# Mutations in a minibinder against an HTH MarR-type domain-containing protein

The target is a bacterial HTH MarR-type domain-containing protein.

Target sequence: MPSQALATFIRSTFRSVWALELLLLIAGEGARSWSQAELVAALRASELIVARAIEELAAAGLVLIEQDMRVRFGPVSDDLRDMTAMTGALYARSPDKIRRMIVSAGTDGLTAFSDAFRIRKD

Starting binder sequence: SLIEDIEEFRPLFRRYVEQIRSVIQFYLRRGRTEEAREFYEESSESIRRQMRRVLEVFEERLEEELEENQ

In silico complex, binder last:
Amino acid sequence: MPSQALATFIRSTFRSVWALELLLLIAGEGARSWSQAELVAALRASELIVARAIEELAAAGLVLIEQDMRVRFGPVSDDLRDMTAMTGALYARSPDKIRRMIVSAGTDGLTAFSDAFRIRKD
Amino acid sequence: SLIEDIEEFRPLFRRYVEQIRSVIQFYLRRGRTEEAREFYEESSESIRRQMRRVLEVFEERLEEELEENQ
Repeated sequence: MPSQALATFIRSTFRSVWALELLLLIAGEGARSWSQAELVAALRASELIVARAIEELAAAGLVLIEQDMRVRFGPVSDDLRDMTAMTGALYARSPDKIRRMIVSAGTDGLTAFSDAFRIRKD
Repeated sequence: SLIEDIEEFRPLFRRYVEQIRSVIQFYLRRGRTEEAREFYEESSESIRRQMRRVLEVFEERLEEELEENQ
């Protein structure tokens, strides 16, 4: 079972499995600078999928966008670096579990909406 | 208002559907068709459950407003 801190990180950081896949790809070759075309090919994705994933990961402080629009692994803290490594280890062991965790965060949002609506009615 | 509640709901539901879509896209782009199908079937059931829950909430509010206007 992942720790509470790791589960919170996964649920709050990744809005799509593509953001997770991109992060783990670039973290695995930590010094490498990637073009967006290289990322599209490596992930078997589209330009839109990659662009959205980069935006999300940059906002989370996990990747750096260089002036030539190349992207590299760049966590802003040791905590984020450690969380990325632990996510990678968990993903290698239980990839279906992590993909379900990402989706369950969206379900939790809908449940909270329904609960809040009923409470405010009273 | 009910309209404001519906507009608050839409982005939450859209985000949920997009998260499901990302998993299905991932499987399909890897040729993992059976895993995509299984995830789609589970997700369809979950979508139906979530929609039923939300519709019940909207129906209760509408019924309450109708009673107040009688």

All structures and binding effects described here are computed and would need to be confirmed by experiment.

## Polar contacts of the binder's helices and loop

The first variant is Gln25Phe+Glu60Ala. In the starting binder, Gln25 hydrogen-bonds to and lies against target Trp18, while Glu60 forms a salt bridge with target Lys121. The variant is predicted to bind more weakly, and its placement is too uncertain to assign contacts. A poorly fitting ring or the missing charge could be responsible.

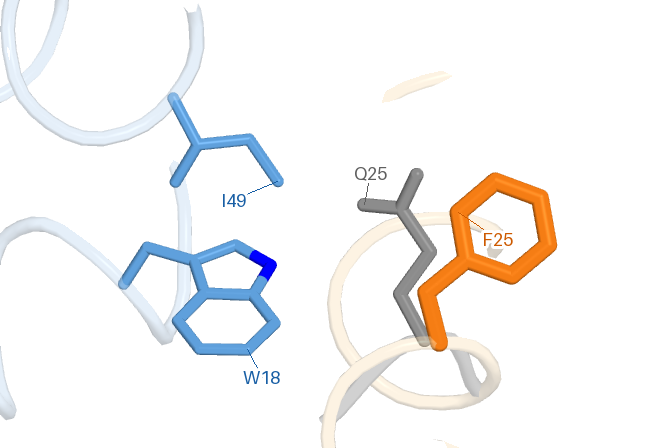
Gln25Phe near target Trp18 and Ile49, with the old side chain in gray, the new one in orange and target residues in blue. The close-ups each come from a single predicted structure, whose polar contacts are dashed; the description keeps to bonds found in a majority of the models.

Glu42Arg+Arg53Met alters helix 2, where Glu42 pairs with target Arg100, and Arg53 hydrogen-bonds to target Thr111 and rests on Ser114. Predicted binding is weaker, with no reliable model of the complex. An arginine facing target Arg100 could turn attraction into repulsion, although Arg53Met may also contribute.

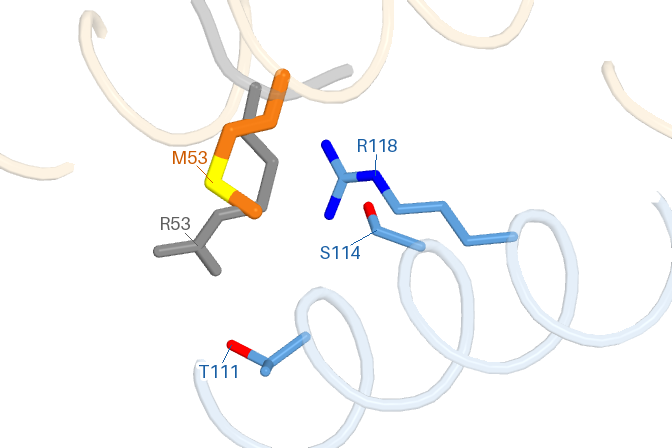
Arg53Met with target Thr111, Ser114 and Arg118.

Arg32Trp replaces a loop arginine lying near the similarly charged target Arg99. The variant is predicted to bind about as tightly as the start, which remains the current lead. Tryptophan only grazes target Arg99, so relieving this repulsion appears to be worth little.

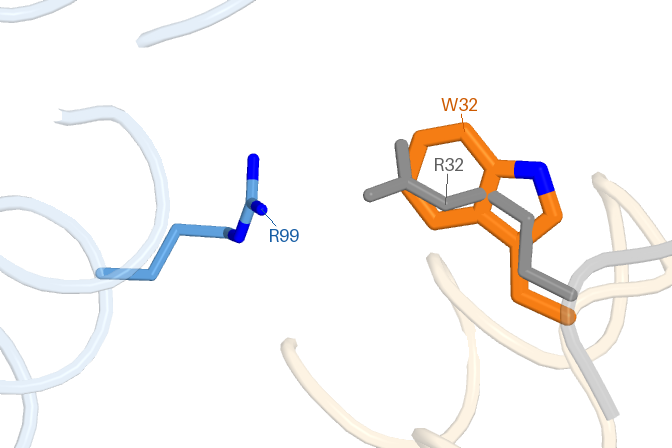
Arg32Trp beside target Arg99.

## Around target Val103 and the C-terminal helix

In Ile20Val+Glu64Arg, the original Ile20 just reaches target Val103 and Glu64 lies against target Lys121. Predicted binding is essentially unchanged. Val20 settles against target Val103, but Arg64 finds no lasting partner, and binder Phe13 and Gln50 lose contact with target Leu110. The gains and losses may cancel.

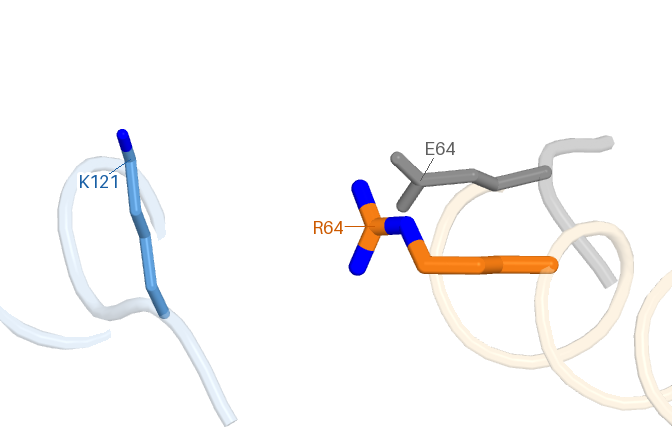
Glu64Arg with target Lys121.

Val23Leu lengthens a helix 1 side chain that rests on target Arg99. This variant is predicted to bind more tightly and becomes the current lead. Leucine keeps that contact and also reaches target Val17 and Val103, probably filling a nonpolar space that valine is too short to span. Nearby, binder Gln25 and Arg29 gain contact with target Ile49, although some other helix 1 contacts lapse.

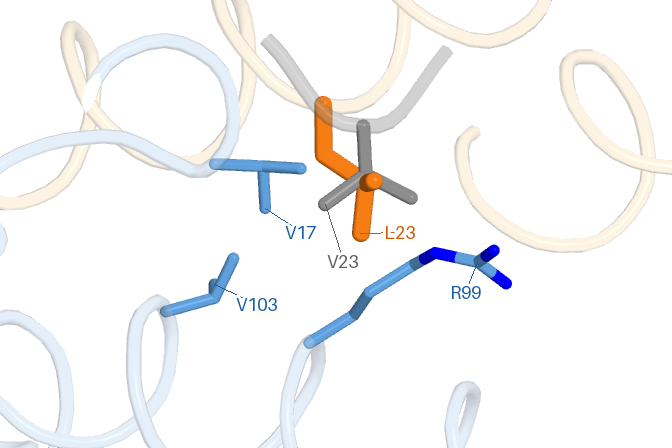
Val23Leu among target Val17, Arg99 and Val103.

Val54Ala shortens a helix 2 residue that only brushes target Phe113 and Ser114. Tighter binding is predicted, and the mutation joins Val23Leu in the current lead. Ala54 has no persistent target contact, but binder Val57 now meets target Phe113, while binder Leu12 loses it. The benefit is probably indirect: alanine favors helices, and its small size may let neighboring residues sit better.

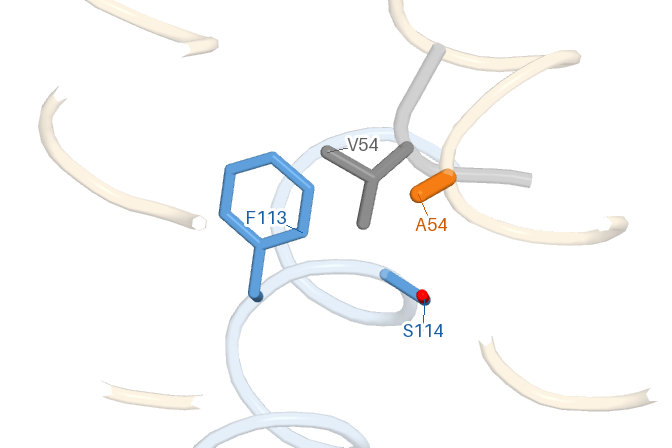
Val54Ala near target Phe113 and Ser114.

## Helix 1 and the target's arginines

Tyr27Arg+Arg29Leu changes the end of helix 1. Tyr27 lies against target Arg99, while Arg29 contacts target Trp18, Ala45 and Ile49 and hydrogen-bonds to the Ala45 backbone. The variant is predicted to bind much more weakly, and no dependable binding arrangement emerges. Arg27 would put a positive charge beside target Arg99, and Leu29 cannot make the side-chain hydrogen bond; either could matter.

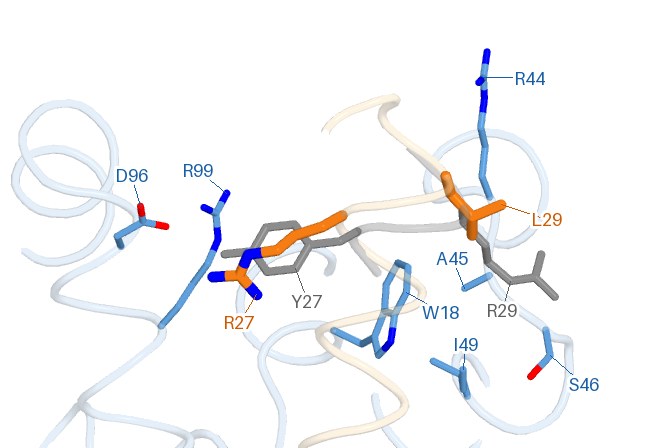
Tyr27Arg+Arg29Leu with target Trp18, Arg44, Ala45, Ile49, Asp96 and Arg99.

Next is Gln19Phe+Arg30Gln. Gln19 hydrogen-bonds to the target backbone at Arg15, Ile102 and Gly106. Arg30 forms a salt bridge with target Glu21, bonds to the Leu43 backbone and lies against Arg44. The pair is predicted to bind more weakly than the current lead. Phe19 contacts target Arg15, Ile102, Val103 and Gly106, whereas Gln30 hardly reaches Leu43 and Arg44. The ring may be too bulky here, or its packing may fail to repay the loss of Arg30's interactions.

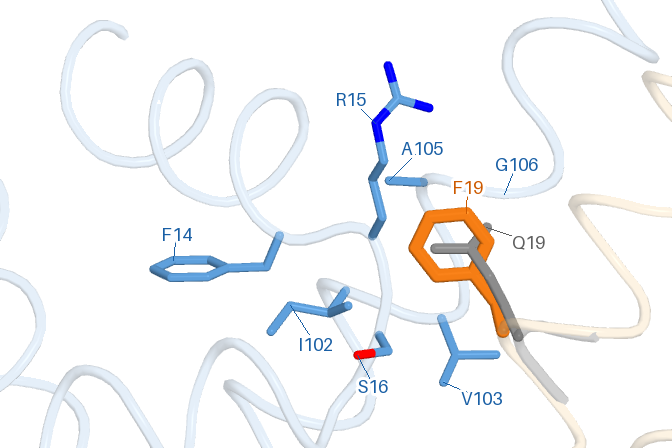
Gln19Phe with target Arg15, Ile102, Val103 and Gly106.

Glu42Asn changes only the helix 2 glutamate that pairs with target Arg100. The prediction is for weaker binding. The shorter, neutral asparagine keeps no regular contact with the target, and no other contacts change, which points to the lost salt bridge as the cause.

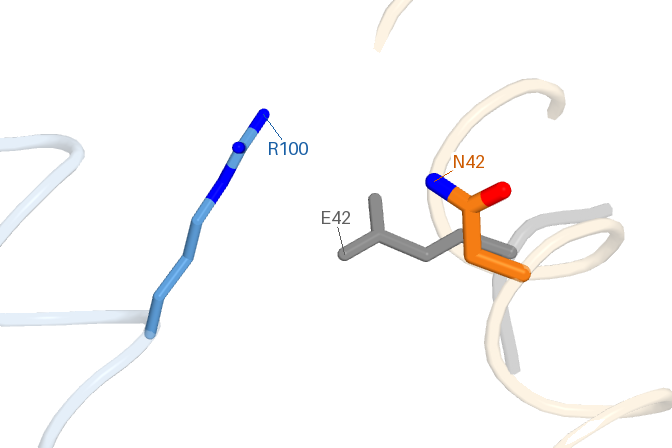
Glu42Asn opposite target Arg100.

Leu12His replaces a helix 1 leucine resting on target Gly109 and Leu110. It is predicted to bind more weakly. Histidine touches the same residues, so the contacts alone do not explain the decline. Its polar ring may be a poorer match for this nonpolar surface.

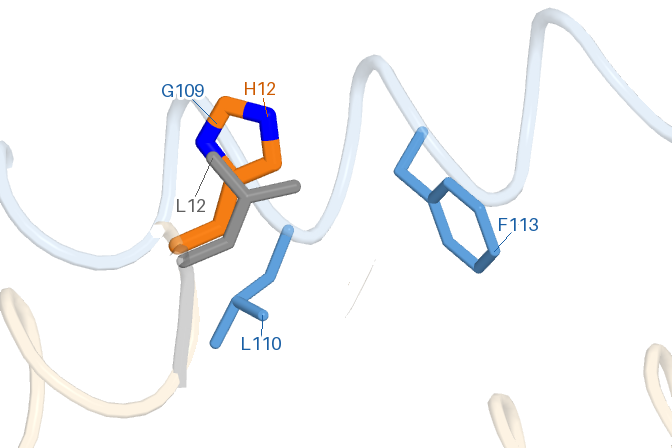
Leu12His with target Gly109, Leu110 and Phe113.

In Gln19Ser+Ser22Asp, the starting points are Gln19, with its hydrogen bonds to the target backbone, and Ser22, which makes a backbone hydrogen bond with target Trp18. The variant is predicted to bind more tightly, and both mutations enter the current lead. Ser19 only skims target Arg15 and Val103. Asp22 keeps the backbone bond and lies against target Ser16 and Trp18, while binder Gln25 regains its hydrogen bond to Trp18. A smaller residue at 19 may ease the fit, and aspartate may suit this arginine-rich target, but the two effects cannot be separated.

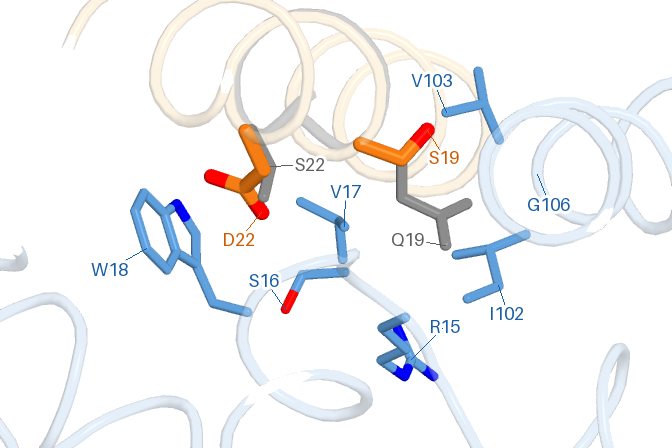
Gln19Ser+Ser22Asp with target Arg15, Ser16, Val17, Trp18, Val103 and Gly106.

## Helix 2 and the surface around target Leu110 and Phe117

Glu64Arg now appears alone, at a position where glutamate makes only glancing contact with target Phe117 and Lys121. The variant is predicted to bind about as well as the current lead. Arginine merely brushes target Phe117 and Ile119, suggesting that the position is too peripheral for its charge to matter.

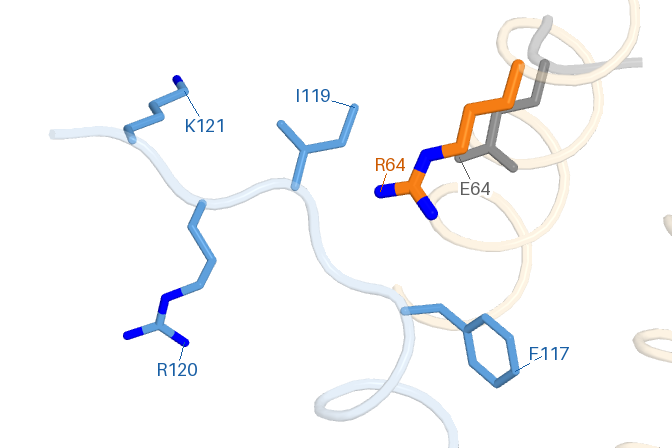
Glu64Arg near target Phe117, Ile119, Arg120 and Lys121.

Glu35Asp shortens a helix 2 residue with no sustained target contact. No appreciable change in binding is predicted. Aspartate keeps the charge and also stays clear of the target, and binder Tyr27 comes to rest on target Arg99 without evident benefit.

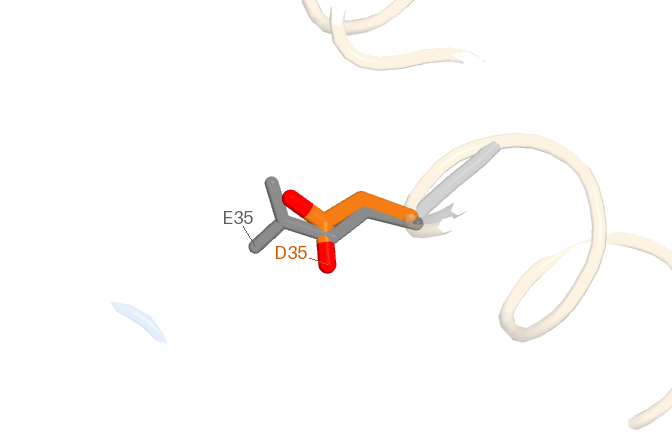
Glu35Asp, with no target residue close enough to be drawn.

Phe13Leu removes a helix 1 ring that lies on target Leu110. Predicted binding stays about level. Leucine scarcely reaches Leu110, and binder Gln25 loses its bond to target Trp18, but binder Leu12 picks up target Phe113. Neighboring nonpolar residues may cover this patch well enough without the ring.

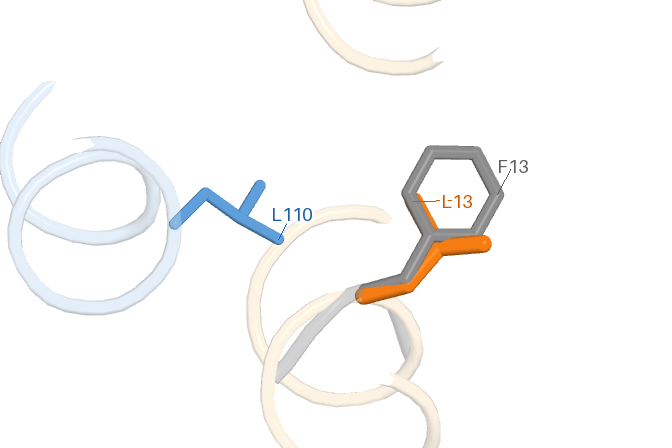
Phe13Leu beside target Leu110.

Ile47Met affects a helix 2 residue that has no regular partner on the target. It is predicted to bind much as the current lead does. Methionine makes no lasting contact either, consistent with a tolerated nonpolar exchange outside the interface.

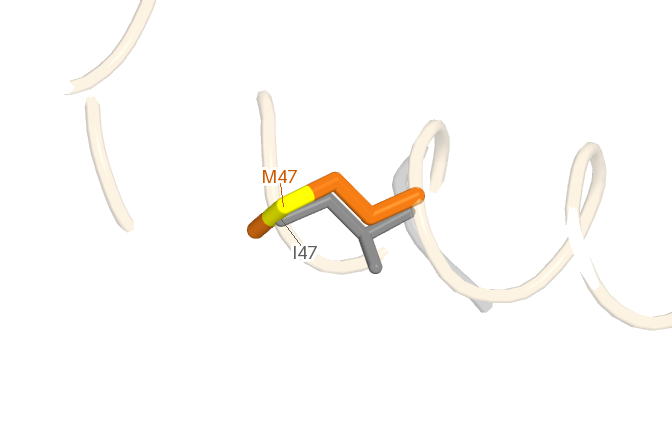
Ile47Met, which has no target residue near enough to show.

Arg61Ala truncates a side chain that rests on target Phe117 but also approaches the positive charge of Arg120. The predicted effect on binding is negligible. Alanine gives up both interactions, and binder Phe58 loses target Phe113 as binder Leu12 gains it. Reduced repulsion may offset the lost packing.

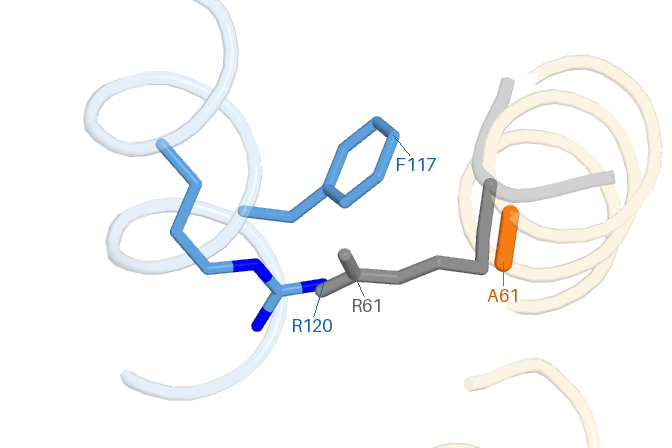
Arg61Ala with target Phe117 and Arg120.

## Around target Phe113 and Trp18

Glu8Leu+Gln25Asp changes two separate parts of helix 1. Glu8 lies on target Phe113, and Gln25 hydrogen-bonds to target Trp18 and touches Ile49. The variant is predicted to bind about as tightly as the current lead. Leu8 retains the Phe113 contact, while Asp25 is only marginally in reach of Trp18 and Ile49. The glutamine's hydrogen bond seems dispensable, unless Leu8 compensates for it.

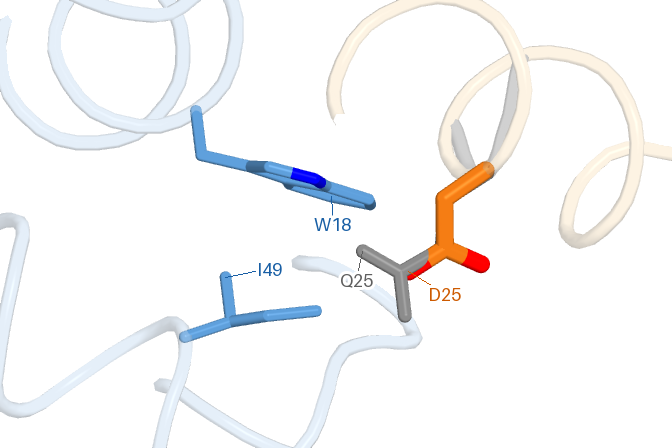
Gln25Asp with target Trp18 and Ile49.

Glu8Tyr puts an aromatic ring in place of the glutamate on target Phe113. Predicted binding is little altered. Tyrosine contacts the same residue, and binder Asp22 gains a hydrogen bond to target Ser16. Position 8 may be too exposed for a ring to add much.

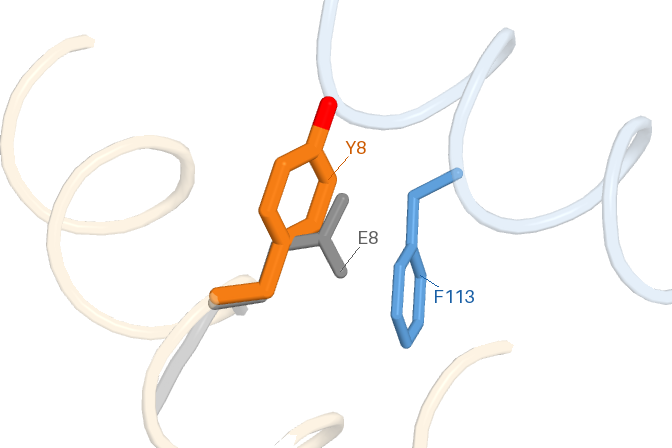
Glu8Tyr against target Phe113.

In Phe26Asp+Glu42Gln, the original Phe26 sits among target Val17, Trp18, Glu21 and Arg99, and Glu42 pairs with target Arg100. This variant is predicted to bind far more weakly. Asp26 forms a salt bridge with target Arg99 but lies near the negatively charged Glu21, and Gln42 keeps only a hydrogen bond to Arg100. Binder Asp22 and Gln25 lose their bonds to target Trp18, and Leu23 loses target Val17. Removing the ring probably loosens this whole cluster, although neutralizing Glu42 may share responsibility.

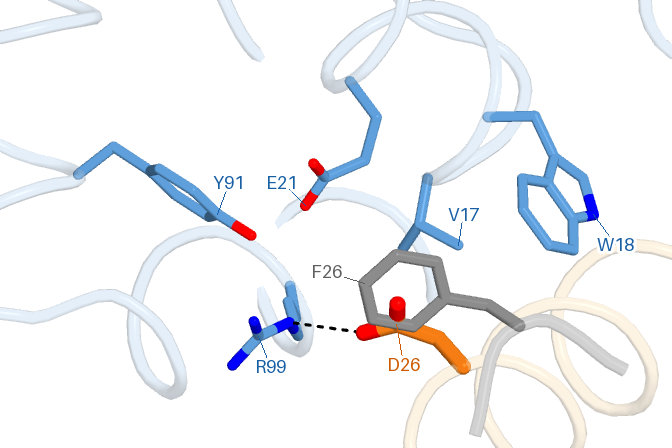
Phe26Asp among target Val17, Trp18, Glu21, Tyr91 and Arg99.

## The complete interface

The best design is Gln19Ser+Ser22Asp+Val23Leu+Val54Ala. It is predicted to bind much more tightly than the starting binder, and its interface is modelled with confidence.

Final binder sequence: SLIEDIEEFRPLFRRYVESIRDLIQFYLRRGRTEEAREFYEESSESIRRQMRRALEVFEERLEEELEENQ

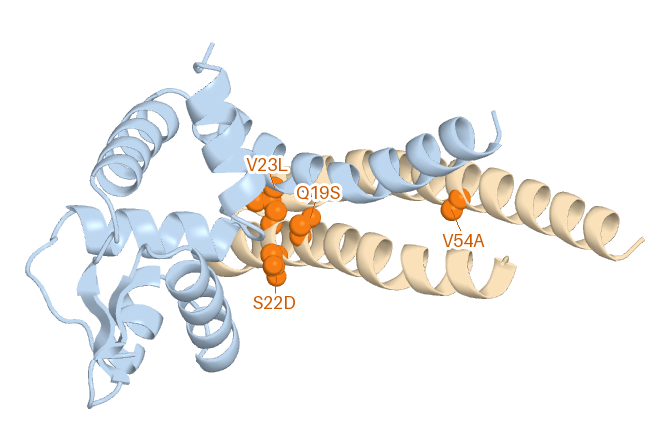
The final complex, with the target in pale blue, the binder in pale orange and side chains that differ from the start as orange spheres.

The predictions favor nonpolar packing from binder helix 1 around target Val17, Trp18, Arg99 and Val103. Leucine suits position 23 better than valine, and the Phe26 ring appears worth keeping, although it is only replaced alongside another mutation. Close by, a small Ser19 and an acidic Asp22 are favored as a pair.

A second nonpolar surface, spanning target Leu110, Phe113 and Phe117, is covered by binder Phe9, Leu12, Tyr16, Val57 and Phe58. Of these, only Leu12 is varied, and leucine is preferred to histidine. At position 54, beside this surface, alanine is favored over valine.

Among the polar contacts, the best supported is binder Glu42 with target Arg100, since every variant lacking that glutamate is predicted to bind more weakly. Tyr27, Arg29, Arg30, Arg53 and Glu60 are prudent to retain, though the evidence for each comes from paired mutations. The substitutions tried at binder positions 8, 13, 20, 32, 35, 47, 61 and 64 make little predicted difference.

Overall, the predictions argue against putting polar groups in place of Leu12 or Phe26, adding positive charge opposite target Arg99 or Arg100, and, more tentatively, placing bulky rings at binder positions 19 and 25.